Scientist: The target is a histidine kinase from Bacteroidota, possibly a single domain of it.

Target sequence: MKMHRDILVIEDDEDDRDILQEIFKDLGYKNKLVFFSDSTQALDYIRRPEIEPFIIISDINMPKLGGFELRNIILEEELLSDKDIPYIFISNAQDEYSLKQANQLSIQGYIHKGTDYNKYKEKIRNLVDYWKENINTFSSKRT

Starting minibinder sequence: SNWANRILTKEDQKELHEKISEILDEYGEYFGGKVKEIKDIAKILLPKFAHDSNQFFFQLMFVLIDFFGSDKIDLAKELVEEMKQ

Here is the predicted structure of the unmutated complex.
Amino acid sequence: MKMHRDILVIEDDEDDRDILQEIFKDLGYKNKLVFFSDSTQALDYIRRPEIEPFIIISDINMPKLGGFELRNIILEEELLSDKDIPYIFISNAQDEYSLKQANQLSIQGYIHKGTDYNKYKEKIRNLVDYWKENINTFSSKRT
Amino acid sequence: SNWANRILTKEDQKELHEKISEILDEYGEYFGGKVKEIKDIAKILLPKFAHDSNQFFFQLMFVLIDFFGSDKIDLAKELVEEMKQ
């Protein structure tokens, strides 16, 4: 079932990865969490035909290949877009001004990281619960 | 009427924004004077997510969580459910 597949997290900051790992541990989902500190390695992983994740959670500002660039590649490559994977951006406060640029992309959510652990955890919980309920009717084609 | 599971026309967006605005005004004390900001954000989000009202309400919930205290996150969820009705 799609809702049991891996959750990909693309985040170059070690502290931010550790916070997300702690959040997912607290929430107790059975899904395997797959972390990438390097967006180009995440892209190579997703290109593998047998890899069909449940959702992708990606930071925006990353070295080498930024989150907007990564999302655009996934949308333009037919084999990747056909996997119909929900794509959610995460950002700190400065990245919120980039949301207008993200409006040109097909994205399935935008989460402000903030400084409050419990608010961040609740947003992640609501994100995952929403997509577990809705994944079977989702299409990633432009909408 | 139920606003969930809809593709929203421009007229639907105006009607839904008016409903959301009325509910936000009623609960204004919980938002620390930020009701106008929330109304403005909702107006920006509506055309972006008009293709699927569930995604609009999902994104609106994140906005409300940012304005509520951590001890009131359940109220944000209840408010979104009221807005759908």

Colleague: Every structure and binding effect we discuss is a computational prediction, not a measurement.

Scientist: How does the Q59F variant stack up against the starting design on binding?

Colleague: It is predicted to fall behind. Gln59, on the binder's third helix, lies against the target's Tyr110 and hydrogen-bonds to its backbone. A phenylalanine side chain cannot make that bond, which may be the reason, though the variant has no reliable pose to inspect. The start remains our working design.

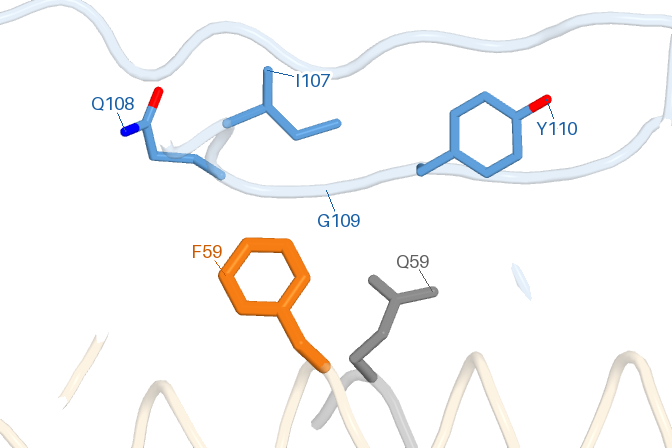
Q59F, with the old side chain in gray, the new one in orange, and target residues Ile107, Gln108, Gly109 and Tyr110 in blue. Only one of the repeated predictions is pictured each time, with dashes for its possible hydrogen bonds; the text counts only contacts that most of the models share.

Scientist: What happens to binding if we go with F62N?

Colleague: Predicted binding improves. Phe62, also on helix 3, rests against the target's Ile111, Lys123 and Leu127. Asparagine keeps only Lys123 of those but adds a hydrogen bond to the target's Asn126. Elsewhere, binder Gln55 settles against target Tyr130, and binder Asp66 against Lys123. A small polar side chain seems to suit this spot better than a large ring, perhaps letting the helix seat more closely. F62N is carried forward.

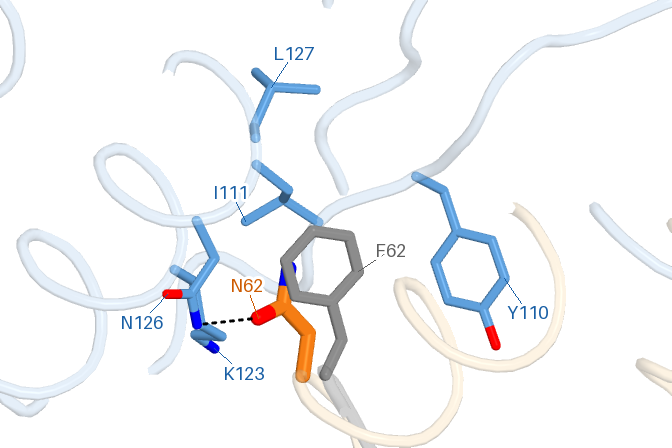
F62N beside target residues Ile111, Lys123, Asn126 and Leu127.

Scientist: Could Q55L strengthen the binder's hold on the target?

Colleague: Yes, it is expected to. Gln55, early in helix 3, touches the target's Tyr130. Leucine keeps that contact and also reaches the target's Gln108, while binder His51 gains a contact with target Thr143. A nonpolar side chain is probably easier to bury beside the tyrosine ring than an amide that must shed its water. Q55L joins the working design.

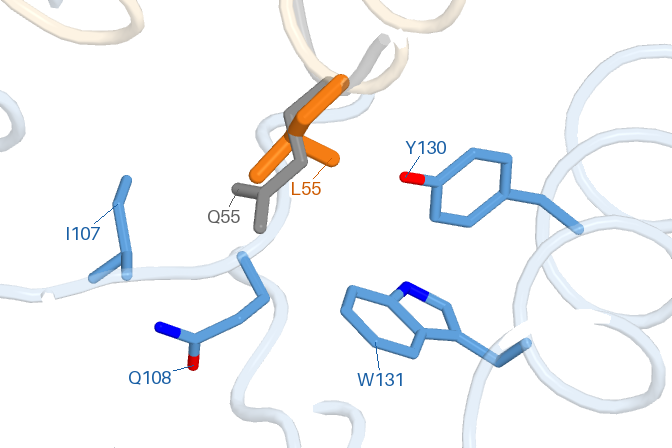
Q55L among target residues Ile107, Gln108, Tyr130 and Trp131.

Scientist: Does D66Q reduce the binder's affinity for the target?

Colleague: Yes, predicted affinity drops sharply. In the working design, Asp66 on helix 3 forms a salt bridge with the target's Lys123, a hydrogen bond to its His112, and a backbone hydrogen bond to its Lys119. With glutamine, no dependable bound arrangement emerges. Glutamine can hydrogen-bond but is neutral, so the lost charge is a likely cause. Asp66 stays.

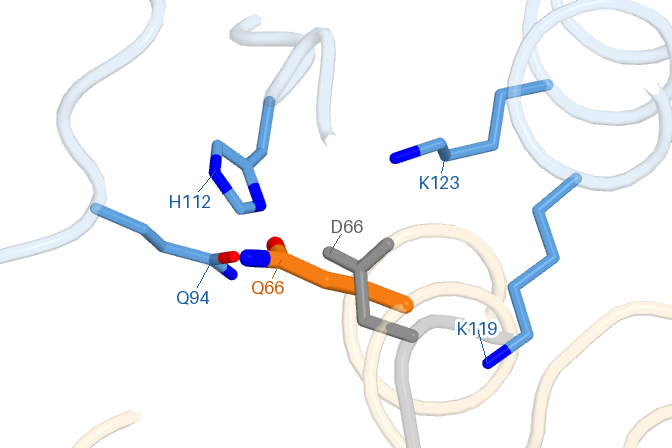
D66Q laid onto the earlier design's pose, near target residues His112, Lys119 and Lys123.

Scientist: Is this binder improved by H51L?

Colleague: It appears not; computed binding worsens. His51 sits in the binder loop before helix 3 and touches the target's Thr143, whereas leucine finds no lasting partner. That may leave a greasy side chain exposed with nothing gained in return. We keep the histidine.

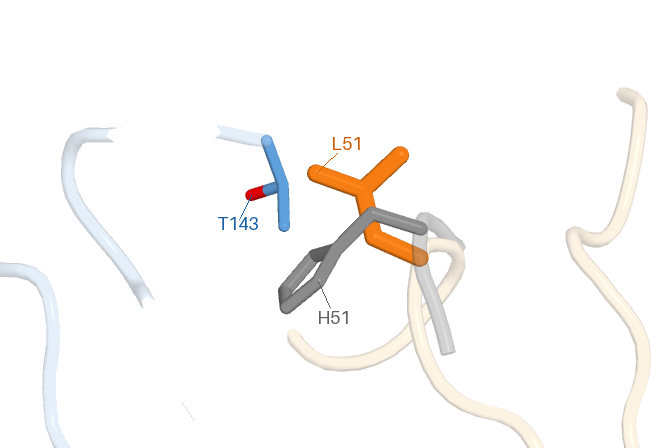
H51L with target residue Thr143.

Scientist: How does Q59N compare with the working design?

Colleague: Roughly level in the predictions. Asparagine no longer lies against the target's Tyr110, but it keeps the hydrogen bond to that residue's backbone and adds one to the backbone of target Gln108. Binder Ile41 and Phe49 gain contacts, while binder Asp66 loses its bond to target His112. Either amide seems able to serve this stretch of backbone. With no clear gain, Gln59 stays.

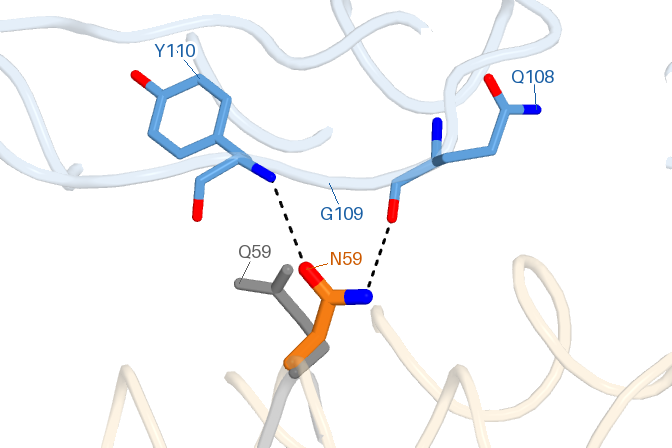
Q59N alongside target residues Gln108, Gly109 and Tyr110.

Scientist: What does K77R do to binding?

Colleague: Nothing much, by prediction. Lys77 on the binder's fourth helix forms a salt bridge with the target's Glu122. Arginine preserves it and adds a hydrogen bond to target Asn126, but also brings its positive charge near target Arg125. The gain and the repulsion may cancel, and we retain lysine.

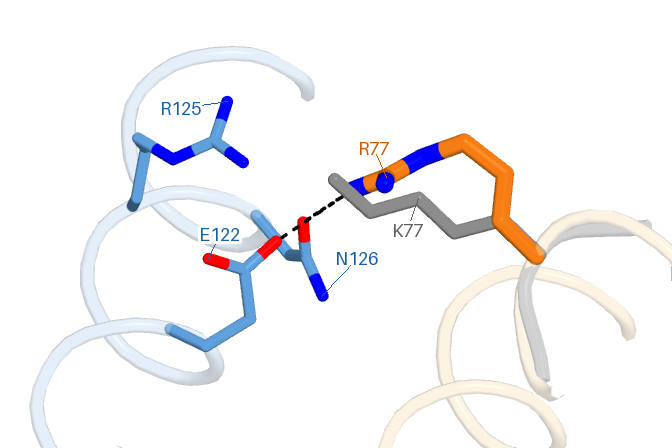
K77R near target residues Glu122, Arg125 and Asn126.

Scientist: Could D66T boost binding?

Colleague: No, it is predicted to weaken binding greatly. Where aspartate engages the target's His112, Lys119 and Lys123, the threonine variant cannot be placed with any certainty. Both a longer and a more compact neutral side chain fare badly here, which points to the negative charge facing Lys123 as the important feature. We leave Asp66 alone.

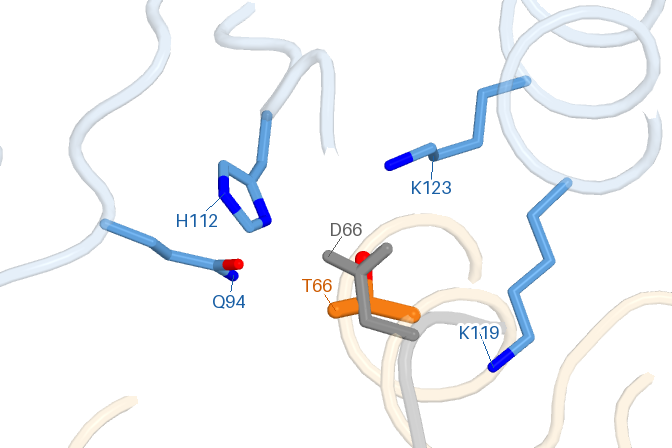
D66T superimposed on the earlier design's pose, with target residues His112, Lys119 and Lys123.

Scientist: Does I65Y lower affinity?

Colleague: Yes, modelled affinity falls. Ile65 on helix 3 nestles against the target's Lys119 and Lys123, whose long carbon chains offer a nonpolar surface. Tyrosine instead leans on target Glu122, hydrogen-bonds to target Asn126 and makes a backbone hydrogen bond to Lys119. Meanwhile, binder Asp66 loses its own bond to Lys119, and binder Phe58 and His51 lose touch with target Leu127 and Thr143, respectively. The bulky ring apparently unsettles more than it adds, so Ile65 stays.

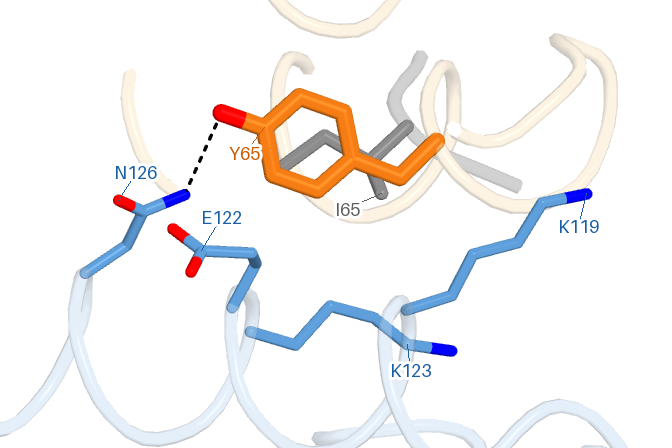
I65Y among target residues Lys119, Glu122, Lys123 and Asn126.

Scientist: Does I73N make this a better binder?

Colleague: Apparently not; predicted binding declines. Ile73 on helix 4 contacts the target's Lys119 and Glu122, and asparagine keeps only Glu122. The hydrogen bonds from binder Asp66 to target His112 and from binder Ser70 to target Asp116 also disappear. Isoleucine's nonpolar bulk may steady this whole end of the interface, and we keep it.

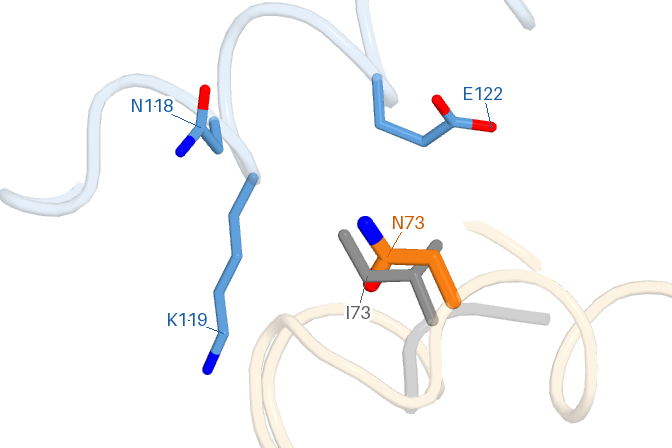
I73N beside target residues Asn118, Lys119 and Glu122.

Scientist: Where does S70D stand against the working design?

Colleague: Behind it in computed binding. Ser70, in the binder loop after helix 3, hydrogen-bonds to the target's Asp116. Aspartate touches and hydrogen-bonds to target Asn118 instead, but places a negative charge close to Asp116. Exchanging a hydrogen-bond donor for a like charge probably costs more than the new bond returns. Serine remains.

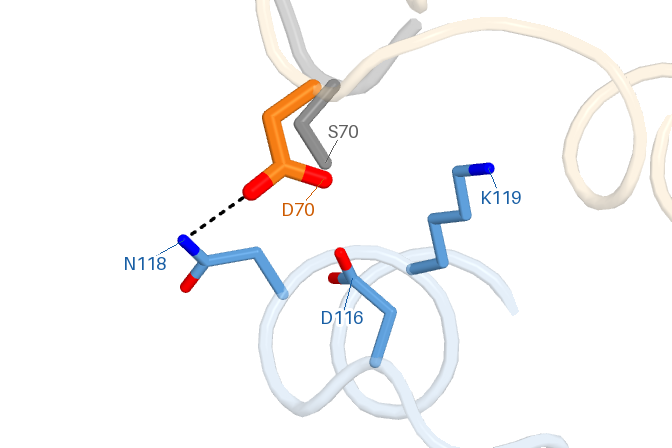
S70D near target residues Asp116, Asn118 and Lys119.

Scientist: What happens if we go with K48L?

Colleague: Predicted binding is roughly unchanged. Lys48 on the binder's second helix rests against the target's Asn103 and hydrogen-bonds to the backbone of that residue and of target Leu105. Leucine keeps the Asn103 contact without those bonds. They may be worth little overall, as often happens where water competes for the same partners. We stay with lysine.

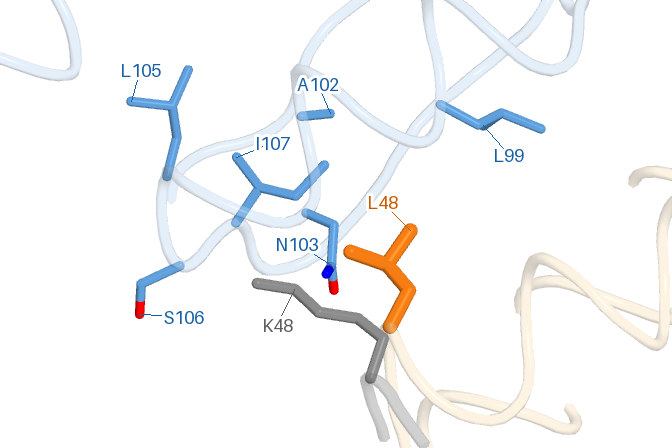
K48L with target residues Asn103, Leu105, Ser106 and Ile107.

Scientist: Could K48Q tighten binding?

Colleague: No, binding is expected to stay level. Glutamine also touches the target's Asn103 without reproducing lysine's hydrogen bonds. Binder Ile41 picks up target Leu99, while binder His51 lets go of target Thr143. Charged, neutral polar and nonpolar side chains fare alike, suggesting a tolerant position. The working design is unchanged.

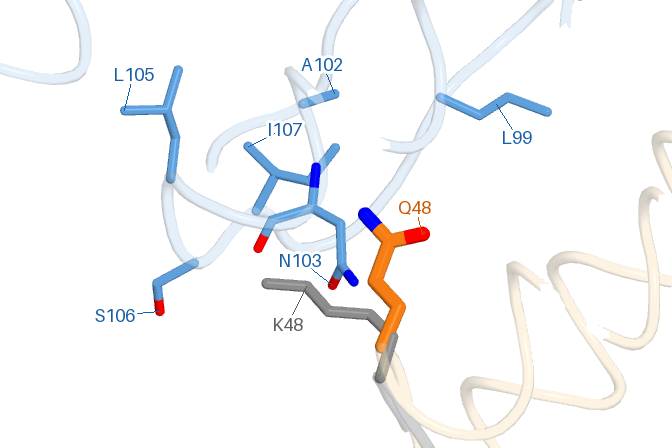
K48Q with target residues Leu99, Asn103, Leu105 and Ile107.

Scientist: Does L55V cost the binder affinity?

Colleague: Yes, according to the predictions. Binder Leu55 spans the target's Gln108 and Tyr130, while the shorter valine reaches only Tyr130. Binder Phe58 also loses Tyr130, and binder Asp66 loses its bond to target His112. Being nonpolar seems insufficient here: both valine and glutamine miss Gln108, and both trail leucine. Leu55 stays.

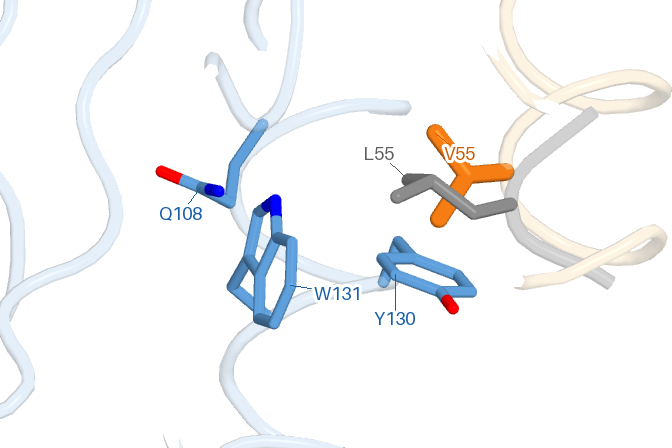
L55V beside target residues Gln108, Tyr130 and Trp131.

Scientist: Is the binder improved by N54H?

Colleague: It seems not; modelled binding weakens. Asn54 on helix 3 lies against the target's Tyr130, and histidine does the same, so the contacts don't explain the difference. We keep asparagine.

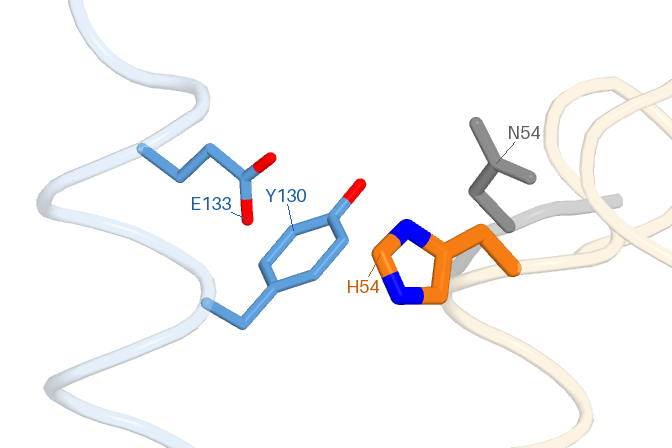
N54H near target residues Tyr130 and Glu133.

Scientist: How does Q59F stack up now that the working design carries F62N+Q55L?

Colleague: It is again predicted to trail, this time with a pose to examine. Phenylalanine gives up both the contact and the hydrogen bond with the target's Tyr110, and meets target Ser106 and Gly109 instead. The binder shifts, bringing its Ile41 onto target Asn103 and its Ile44 and Leu45 onto target Ile107, while hydrogen bonds to target Leu105 and His112 are lost. Since asparagine is tolerated, an amide bonded to the Tyr110 backbone plausibly holds the binder in register. Gln59 remains.

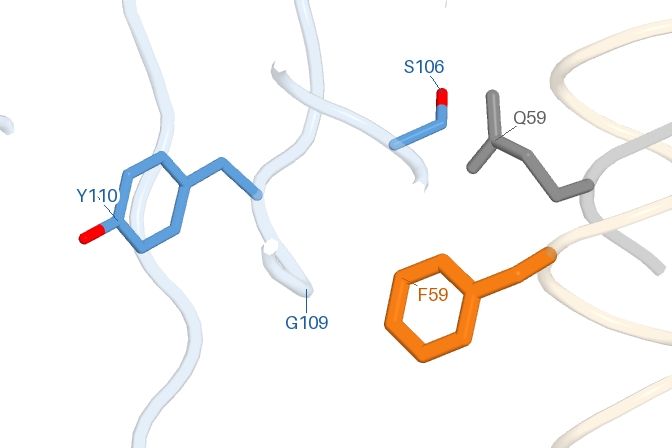
Q59F alongside target residues Ser106, Gly109 and Tyr110.

Scientist: What happens to binding with F58V?

Colleague: It is predicted to improve greatly. Phe58 on helix 3 sits against Asn126, Leu127 and Tyr130 of a target helix, and valine touches the same residues with much less bulk. The contacts change at binder Lys48, which trades its hydrogen bond to the backbone of target Leu105 for one to that of Gln104, and gains backbone-to-backbone bonds with target Ser106 and Ile107. The smaller side chain may let the binder settle more snugly, though the local contacts alone don't account for so large a gain. F58V is carried forward.

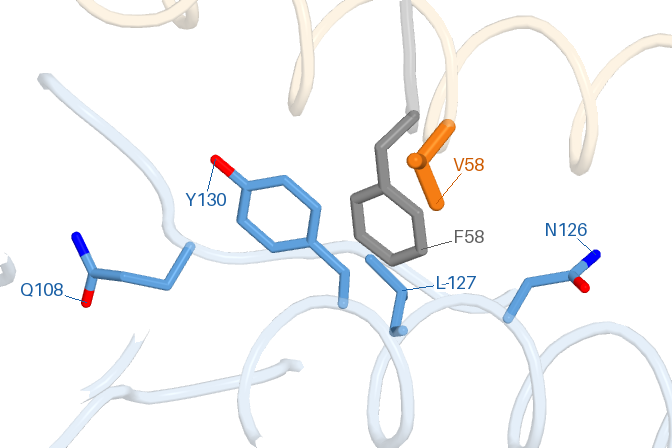
F58V among target residues Gln108, Asn126, Leu127 and Tyr130.

Scientist: With Val58 in the binder, could K48L boost binding?

Colleague: No, computed binding stays about level. Leucine keeps lysine's contact with the target's Ile107 and also touches its Asn103, but the hydrogen bonds to target Gln104, Ser106 and Ile107 are gone. Losing them at so little cost suggests they are not the main source of the F58V gain. Lys48 stays.

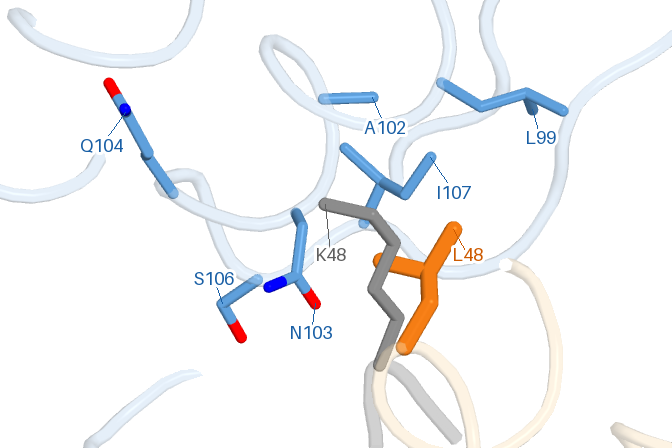
K48L near target residues Asn103, Gln104, Ser106 and Ile107.

Scientist: Which design comes out best overall?

Colleague: The one carrying Q55L+F58V+F62N, all on helix 3. It is predicted to bind far better than the start, and its interface is modelled with confidence.

Final sequence: SNWANRILTKEDQKELHEKISEILDEYGEYFGGKVKEIKDIAKILLPKFAHDSNLFFVQLMNVLIDFFGSDKIDLAKELVEEMKQ

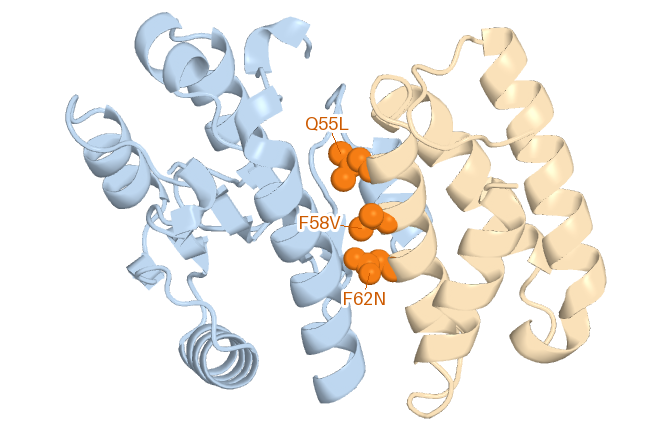
The whole final complex, with the target in pale blue, the binder in pale orange, and the side chains changed by Q55L+F58V+F62N as orange spheres.

Scientist: So what does this target want from a binder?

Colleague: The predictions favor an interface carried by helix 3, with side chains of modest size. On the binder, that means leucine at 55 to reach the target's Gln108, Tyr130 and Trp131, compact valine at 58 against the target helix, and asparagine at 62 to hydrogen-bond with target Asn126. They also favor an amide at 59 for the target's Tyr110 backbone and, very strongly, negatively charged aspartate at 66 opposite target Lys123.

Around that core, they favor keeping the binder's nonpolar Ile65 and Ile73, along with its His51, Asn54 and Ser70. Binder position 77 accepts lysine or arginine opposite target Glu122, and 48 tolerates varied chemistry. They disfavor aromatic rings at binder positions 58, 59, 62 and 65, a neutral residue at 66, a shortened side chain at 55, a small polar one at 73, and a negative charge at 70 beside the target's Asp116.